The starting design is a nanobody modelled against the helices of ribosome modulation factor. Its three binding loops (CDR1, CDR2 and CDR3) and part of its framework touch the target.

Target: MPRQNGLGWDLESLSRAYRQGYAAGYIGMARDRCPYRGDVVVSAWEAGWEDGAITLAEAHKVERVRIA

Starting nanobody: EVQLVESGGGLVQPGGSLRLSCAASGFTVSEVLMAWFRQAPGKEREGVSGIFIDDGSTYYADSVKGRFTISSDNAKNTVYLQMNSLRPEDTAVYYCARFDFKDRGGRTILDNEYWGKGTLVTVSS

The predicted pose of the binder on its target:
Amino acid sequence: MPRQNGLGWDLESLSRAYRQGYAAGYIGMARDRCPYRGDVVVSAWEAGWEDGAITLAEAHKVERVRIA
Amino acid sequence: EVQLVESGGGLVQPGGSLRLSCAASGFTVSEVLMAWFRQAPGKEREGVSGIFIDDGSTYYADSVKGRFTISSDNAKNTVYLQMNSLRPEDTAVYYCARFDFKDRGGRTILDNEYWGKGTLVTVSS
């Protein structure tokens, strides 16, 4: 029975955690600096972190992928 | 069509300040991260700062924390990067970027990304 919306695992909280992880990843913050506790929210944050880190790595490889 | 235009770059002495602007074309989306990256000659592009437009939360690379401040003016669709206590190692082309997110199958994913052309900041005596 889902009644844990105040515990940080509702869909909005997971979306927020993912986006916060994404920001952390692209600015080069270490993965272990995740601010959350709890397996589900931490997993969302880490997924974002990995995607943000990929964005940074792709920017390294592709010199001007956007305009040119 | 989303376009990002950076401005405010220039030559400044160490210890000085500059404010960069990134003007976005008018549009409304709810889950947007506006970000600054920079690339110095001969170095890899690195992330500098970011702000989520919907809740105003901000993020900074450790190398700029306490010296740079990101902010937004949503009425003008513009984000700013206030750069204080500038150092020669801050010399770079600064790029504005926009990342749009959406929910898909109960997960948030990146939907679109957009990049500006960059503005040069030179910190030199």

Residues are numbered sequentially along each chain, not by an antibody scheme. The nanobody's loops gather around the target helix running through Ser15, Tyr18, Arg19, Gln20, Tyr22, Ala23 and Tyr26, while its framework reaches the target's Leu56 and His60. All structures and binding effects here are computed, and none has been tested experimentally. Each mutant is made from, and compared with, the best nanobody so far, called the incumbent.

## Mutant 1

What follows from changing phenylalanine 52 to leucine in CDR2 and asparagine 112 to serine in CDR3?

Result: Predicted affinity is higher, and this mutant becomes the incumbent. Leu52 keeps phenylalanine's packing against the target's Arg19 but not Ala23, while position 112 makes no lasting contact in either form. These contacts do not explain the gain.

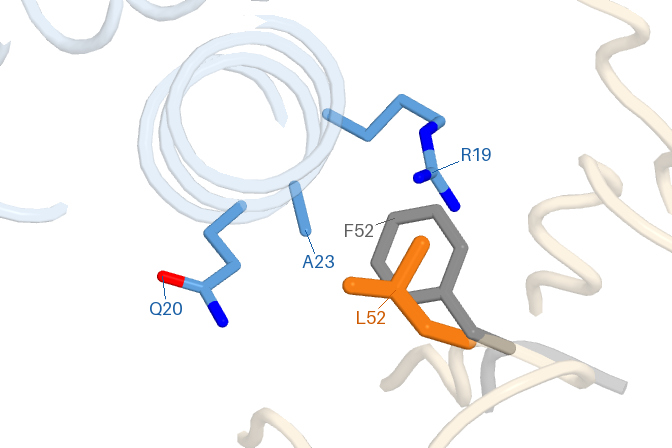
Phenylalanine 52 (old, gray) to leucine (new, orange), with target Arg19, Gln20 and Ala23 (blue). The close-ups each come from a single predicted structure, whose polar contacts are dashed; the text counts only contacts that most of the models share.

## Mutant 2

What about leucine 52 to arginine, with aspartate 103 to alanine and isoleucine 109 to leucine in CDR3?

Result: The combination is predicted to be very harmful, and no reliable complex emerges. Arg52 would bring positive charge toward the target's Arg19, a plausible but unisolated cause. The other two positions previously only graze the target.

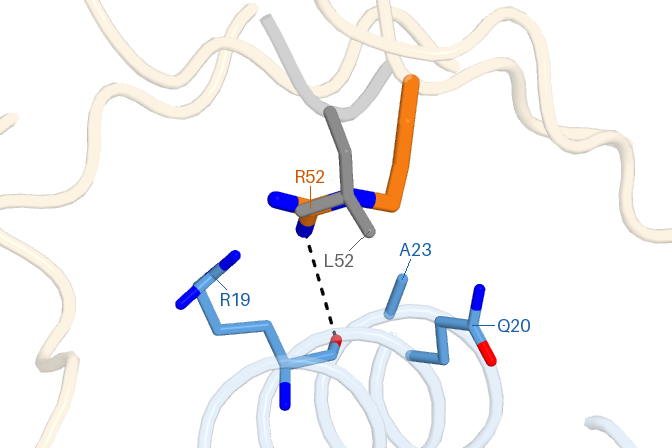
Leucine 52 to arginine, with target Arg19, Gln20 and Ala23.

## Mutant 3

How does tyrosine 59 to arginine fare in CDR2?

Result: It is predicted to impair binding severely. Tyrosine lies against the target's Gln20 and Ala23, whereas arginine touches Ala23 and Met29. A flexible, charged chain probably covers this patch less well, even though the binder's Ser57 gains a hydrogen bond to Gln20.

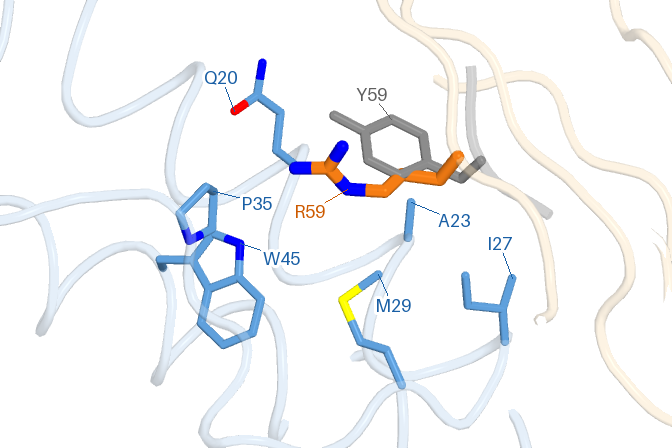
Tyrosine 59 to arginine, with target residues including Gln20, Ala23 and Met29.

## Mutant 4

What does threonine 108 to serine do in CDR3?

Result: It is expected to hurt. Serine still rests against the target's Ser15 and Tyr18 but loses the hydrogen bond to Ser15. That loss may matter in this setting, despite a new salt bridge from the binder's Glu31 to the target's Arg19.

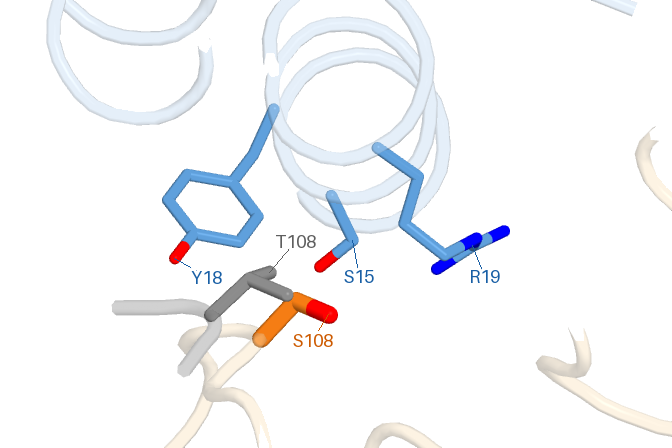
Threonine 108 to serine, with target Ser15, Tyr18 and Arg19.

## Mutant 5

What if leucine 52 returns to phenylalanine, alongside phenylalanine 99 to threonine and glycine 106 to glutamate in CDR3?

Result: Predicted affinity is lower. Phe52 regains the target's Ala23, but the smaller Thr99 trades the target's Tyr22 and Thr55 for Tyr26, and Glu106 finds no stable partner. The nanobody shifts, losing hydrogen bonds to Ser15 and Tyr26.

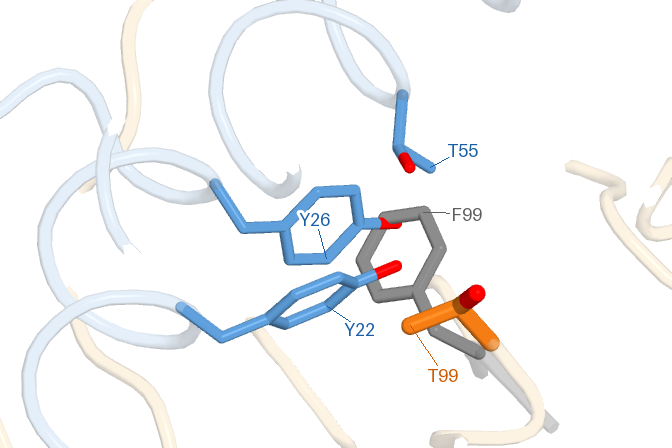
Phenylalanine 99 to threonine, with target Tyr22, Tyr26 and Thr55, the old binder overlaid on the new pose.

## Mutant 6

What is the effect of phenylalanine 101 to tyrosine in CDR3?

Result: The mutation is predicted to be deleterious. Phenylalanine nestles among the target's Tyr18, Arg19 and Tyr22, while tyrosine retains only Arg19. The added hydroxyl may fit poorly in this largely aromatic groove.

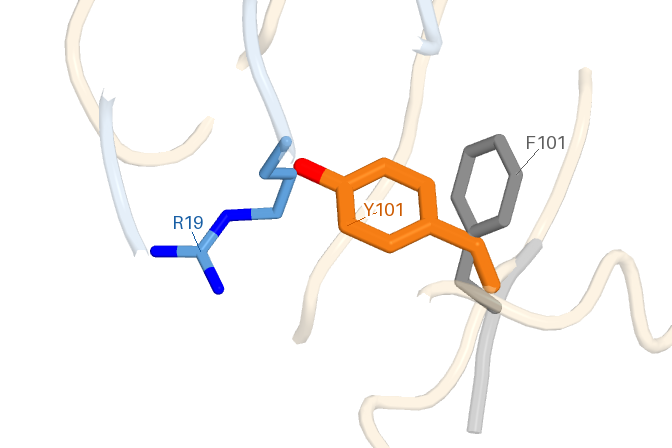
Phenylalanine 101 to tyrosine, with target Arg19, the old binder overlaid on the new pose.

## Mutant 7

And leucine 52 to glutamine?

Result: This is predicted to be neutral, so the incumbent stays. Glutamine preserves packing against the target's Arg19 and adds hydrogen bonds to it, including to its backbone. These may only repay the cost of taking a polar group out of water.

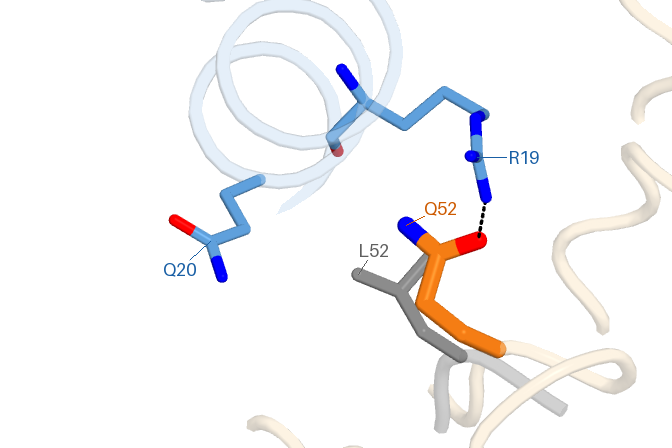
Leucine 52 to glutamine, with target Arg19 and Gln20.

## Mutant 8

What comes of valine 32 to alanine in CDR1, leucine 52 to arginine and glycine 106 to arginine?

Result: Predicted affinity is far lower, with no dependable binding arrangement. Val32 has no regular target contact to lose, and Gly106 only brushes the target's Leu11. Repulsion between Arg52 and the target's Arg19 is again possible, though not separately tested.

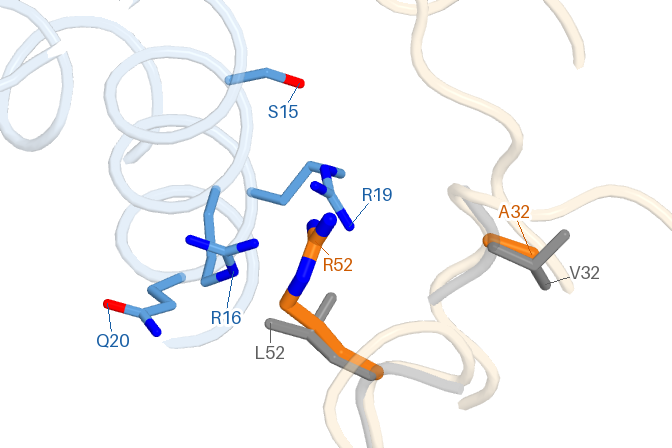
Leucine 52 to arginine and valine 32 to alanine, with target Ser15, Arg16, Arg19 and Gln20, overlaid on the earlier pose.

## Mutant 9

How do leucine 52 to phenylalanine, tyrosine 59 to arginine and aspartate 103 to serine act together?

Result: They are expected to hurt badly, and the nanobody cannot be placed with confidence. Arg59, already very costly alone, is the likeliest cause, since it removes the ring covering the target's Gln20 and Ala23.

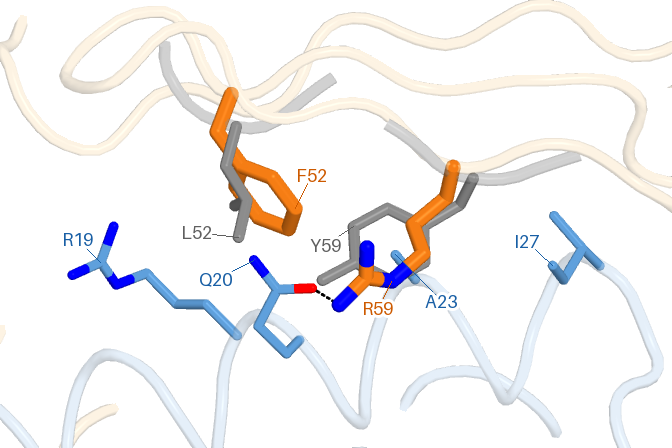
Tyrosine 59 to arginine and leucine 52 to phenylalanine, with target Arg19, Gln20, Ala23 and Ile27.

## Mutant 10

What if leucine 52 to glutamine is paired with phenylalanine 101 to aspartate?

Result: The pair is predicted to be strongly deleterious, leaving no credible complex. Gln52 alone is neutral, which points to Asp101. A short, charged group is presumably a poor replacement for a ring between the target's Tyr18 and Tyr22.

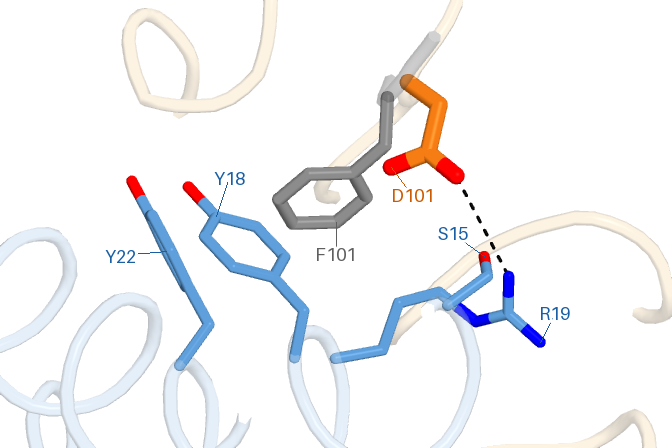
Phenylalanine 101 to aspartate, with target Ser15, Tyr18, Arg19 and Tyr22.

## Mutant 11

What about leucine 33 to tyrosine in CDR1, leucine 52 to glycine and isoleucine 109 to proline?

Result: The set is predicted to impair binding greatly, and the arrangement becomes uncertain. Tyrosine could crowd Leu33's place against the target's Tyr22, Ala23 and Tyr26, while glycine removes the side chain touching Arg19. Individual effects cannot be separated.

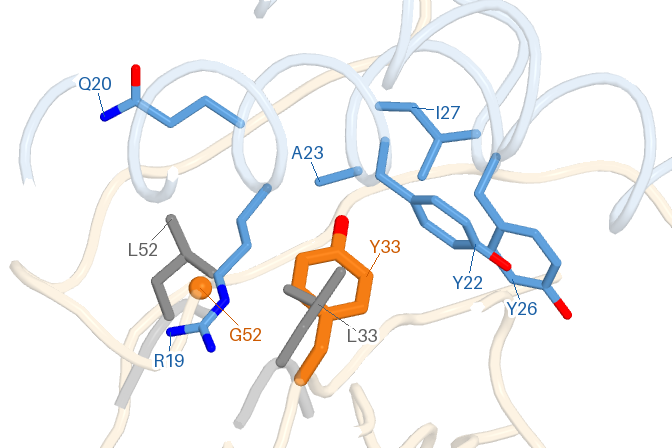
Leucine 33 to tyrosine and leucine 52 to glycine, with target residues including Arg19, Tyr22, Ala23 and Tyr26.

## Mutant 12

What happens with glycine 50 to isoleucine in CDR2 and threonine 108 to methionine?

Result: Predicted affinity falls sharply, and no trustworthy pose is found. Isoleucine adds bulk near the target's Tyr26, and methionine lacks the hydroxyl that bonds to Ser15. Either could contribute.

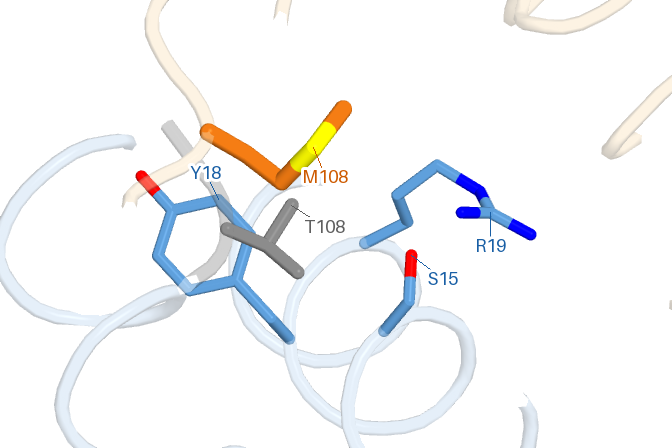
Threonine 108 to methionine, with target Ser15, Tyr18 and Arg19.

## Mutant 13

How does CDR3 respond to phenylalanine 99 to tyrosine, lysine 102 to arginine and isoleucine 109 to proline?

Result: Together they are predicted to improve binding, giving a new incumbent. Tyr99 keeps the target's Tyr22 but releases Thr55, which Pro109 now touches. Arg102, like lysine, has no persistent contact.

As the nanobody shifts, its Glu31 forms a salt bridge with the target's Arg19 and its Asp55 hydrogen bonds to the target's Gln20, while hydrogen bonds to Ser15 and Tyr26 disappear. No single mutation can be credited.

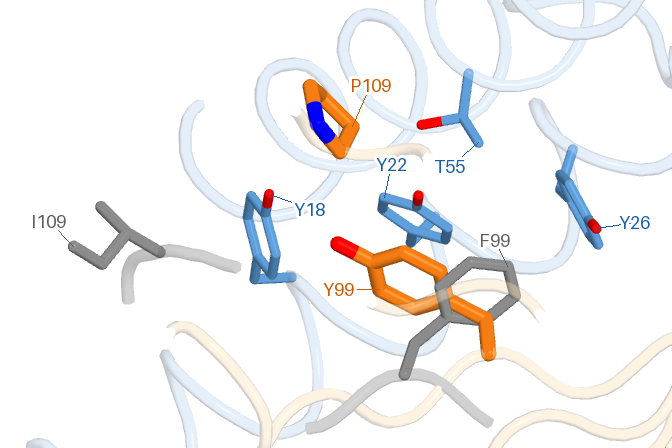
Phenylalanine 99 to tyrosine and isoleucine 109 to proline, with target Tyr18, Tyr22, Tyr26 and Thr55.

## Mutant 14

What does leucine 52 to aspartate do?

Result: It is predicted to be very harmful. Aspartate forms a salt bridge with the target's Arg19 but gives up leucine's packing against Arg19, Gln20 and Ala23. The pose moves, and the binder's Leu33 leaves the target's Tyr22. Charge pairing apparently cannot replace the lost fit.

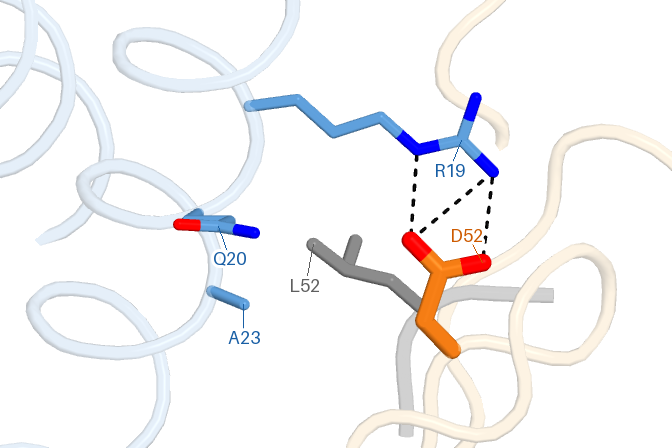
Leucine 52 to aspartate, with target Arg19, Gln20 and Ala23.

## Mutant 15

And proline 109 to threonine?

Result: It is predicted to be beneficial, and this mutant takes over as incumbent. Threonine gives up proline's contact with the target's Thr55 and only skims Tyr18. The nanobody resettles, with its Tyr99 packing against and hydrogen bonding to the target's Tyr26. The benefit may therefore be indirect, through the loop's placement.

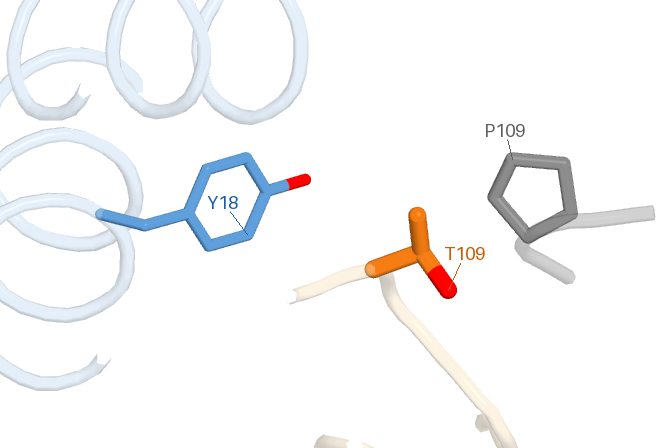
Proline 109 to threonine, with target Tyr18, the old binder overlaid on the new pose.

## Mutant 16

How does threonine 108 to serine fare in this background?

Result: It is predicted to be harmless but no better, so threonine stays. The hydrogen bond to the target's Ser15, present again in the incumbent, is lost as before. New contacts may compensate, including the binder's Leu52 with the target's Ala23 and its Asp62 with the target's Arg33.

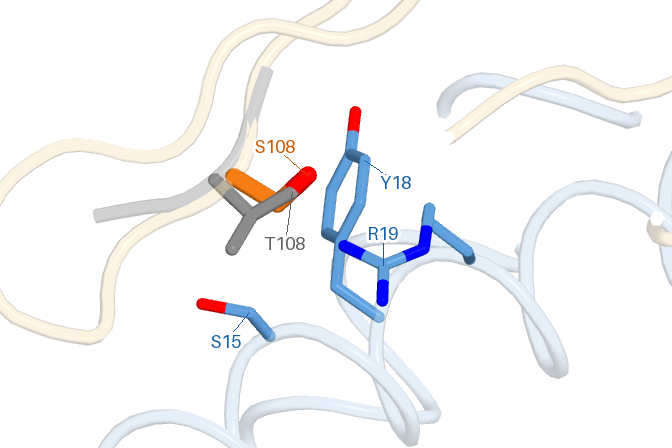
Threonine 108 to serine, with target Ser15, Tyr18 and Arg19.

## Mutant 17

What follows from alanine 35 to phenylalanine in CDR1 and leucine 110 to tryptophan in CDR3?

Result: They are expected to hurt greatly. Phe35 reaches the target's Ala23 and Ile27 as well as Tyr26, but Trp110 abandons Tyr22 and merely grazes Arg66. The binder's Asp103 also loses its hydrogen bond to the target's Ser15. Either larger ring may be too bulky.

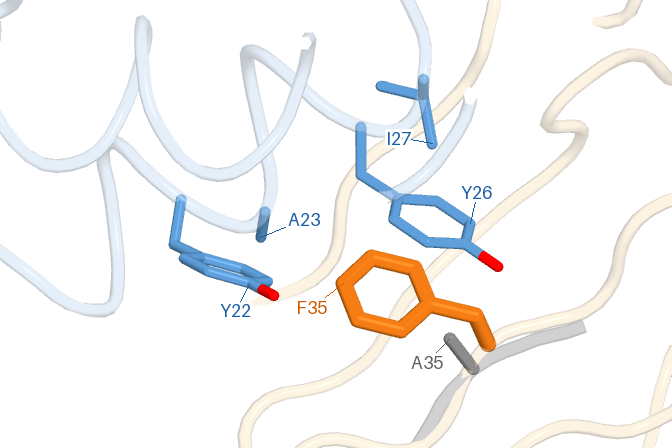
Alanine 35 to phenylalanine, with target Tyr22, Ala23, Tyr26 and Ile27.

## Mutant 18

What about tyrosine 59 to tryptophan?

Result: Predicted affinity is much lower, and no convincing complex forms. Tyrosine lies across the target's Gln20, Ala23 and Ala24. Together with the arginine result, this suggests that its particular shape matters, beyond simply being aromatic.

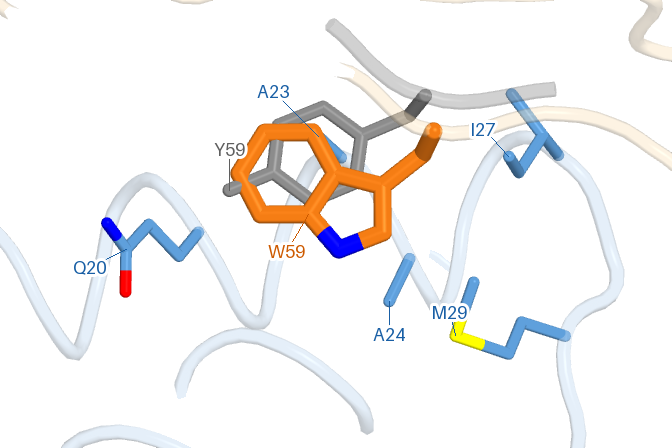
Tyrosine 59 to tryptophan, with target residues including Gln20, Ala23 and Ala24.

## Mutant 19

What comes of glutamate 31 to aspartate in CDR1, phenylalanine 101 to proline and threonine 108 to asparagine?

Result: The combination is predicted to impair binding severely. The shorter Asp31 loses the salt bridge to the target's Arg19, Pro101 keeps Arg19 and Tyr22 but loses Tyr18, and Asn108 lets go of Ser15 and Tyr18. The pose shifts, and any of these losses could contribute.

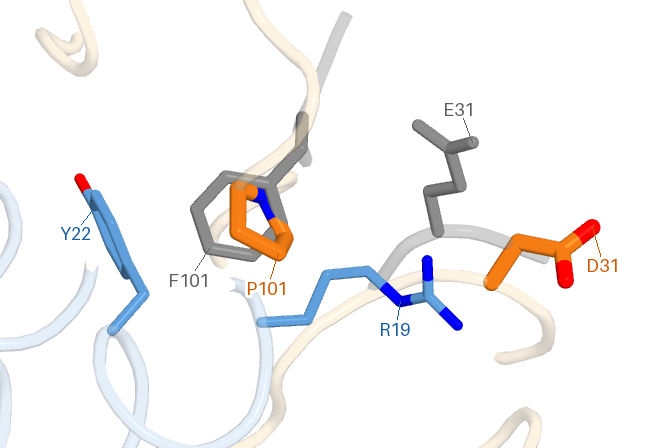
Phenylalanine 101 to proline and glutamate 31 to aspartate, with target Arg19 and Tyr22, the old binder overlaid on the new pose.

## The final design

Mutant 15 is the best overall, with a confidently modelled interface and predicted binding far better than the start. It carries Leu52, Tyr99, Arg102, Thr109 and Ser112.

Final nanobody: EVQLVESGGGLVQPGGSLRLSCAASGFTVSEVLMAWFRQAPGKEREGVSGILIDDGSTYYADSVKGRFTISSDNAKNTVYLQMNSLRPEDTAVYYCARYDFRDRGGRTTLDSEYWGKGTLVTVSS

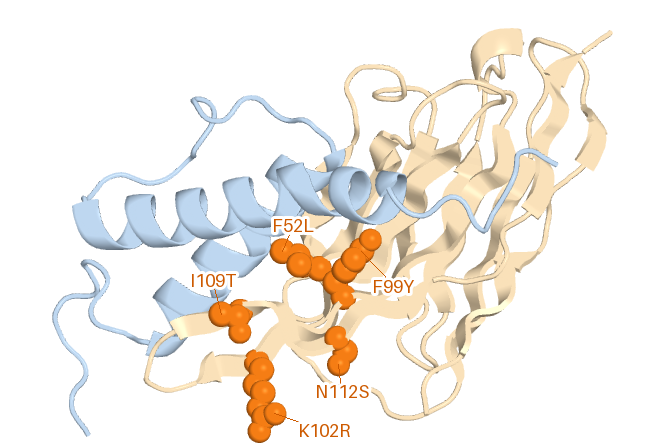
The final complex, with the target pale blue, the binder pale orange and side chains differing from the start as orange spheres.

The predictions favor close packing along the target helix from Ser15 to Tyr26. On the binder, that means phenylalanine at 101 against the target's Tyr18, Arg19 and Tyr22, tyrosine at 59 over Gln20, Ala23 and Ala24, and a ring at 99, where tyrosine can hydrogen bond to Tyr26. Position 52 suits an uncharged side chain that packs against Arg19, such as leucine or glutamine.

Around this core, the favored design pairs its Glu31 and Asp54 with the target's Arg19, and its Asp103 and Thr108 with Ser15, although serine at 108 can be tolerated. At 109, threonine is preferred to proline despite scarcely touching the target.

The predictions argue against charge at binder positions 52, 59 and 101, and against larger replacements for Tyr59 or Phe101. Extra bulk at 33, 35, 50 and 110 also looks risky, though it is tested only in combinations. An added salt bridge or hydrogen bond does not by itself raise predicted affinity.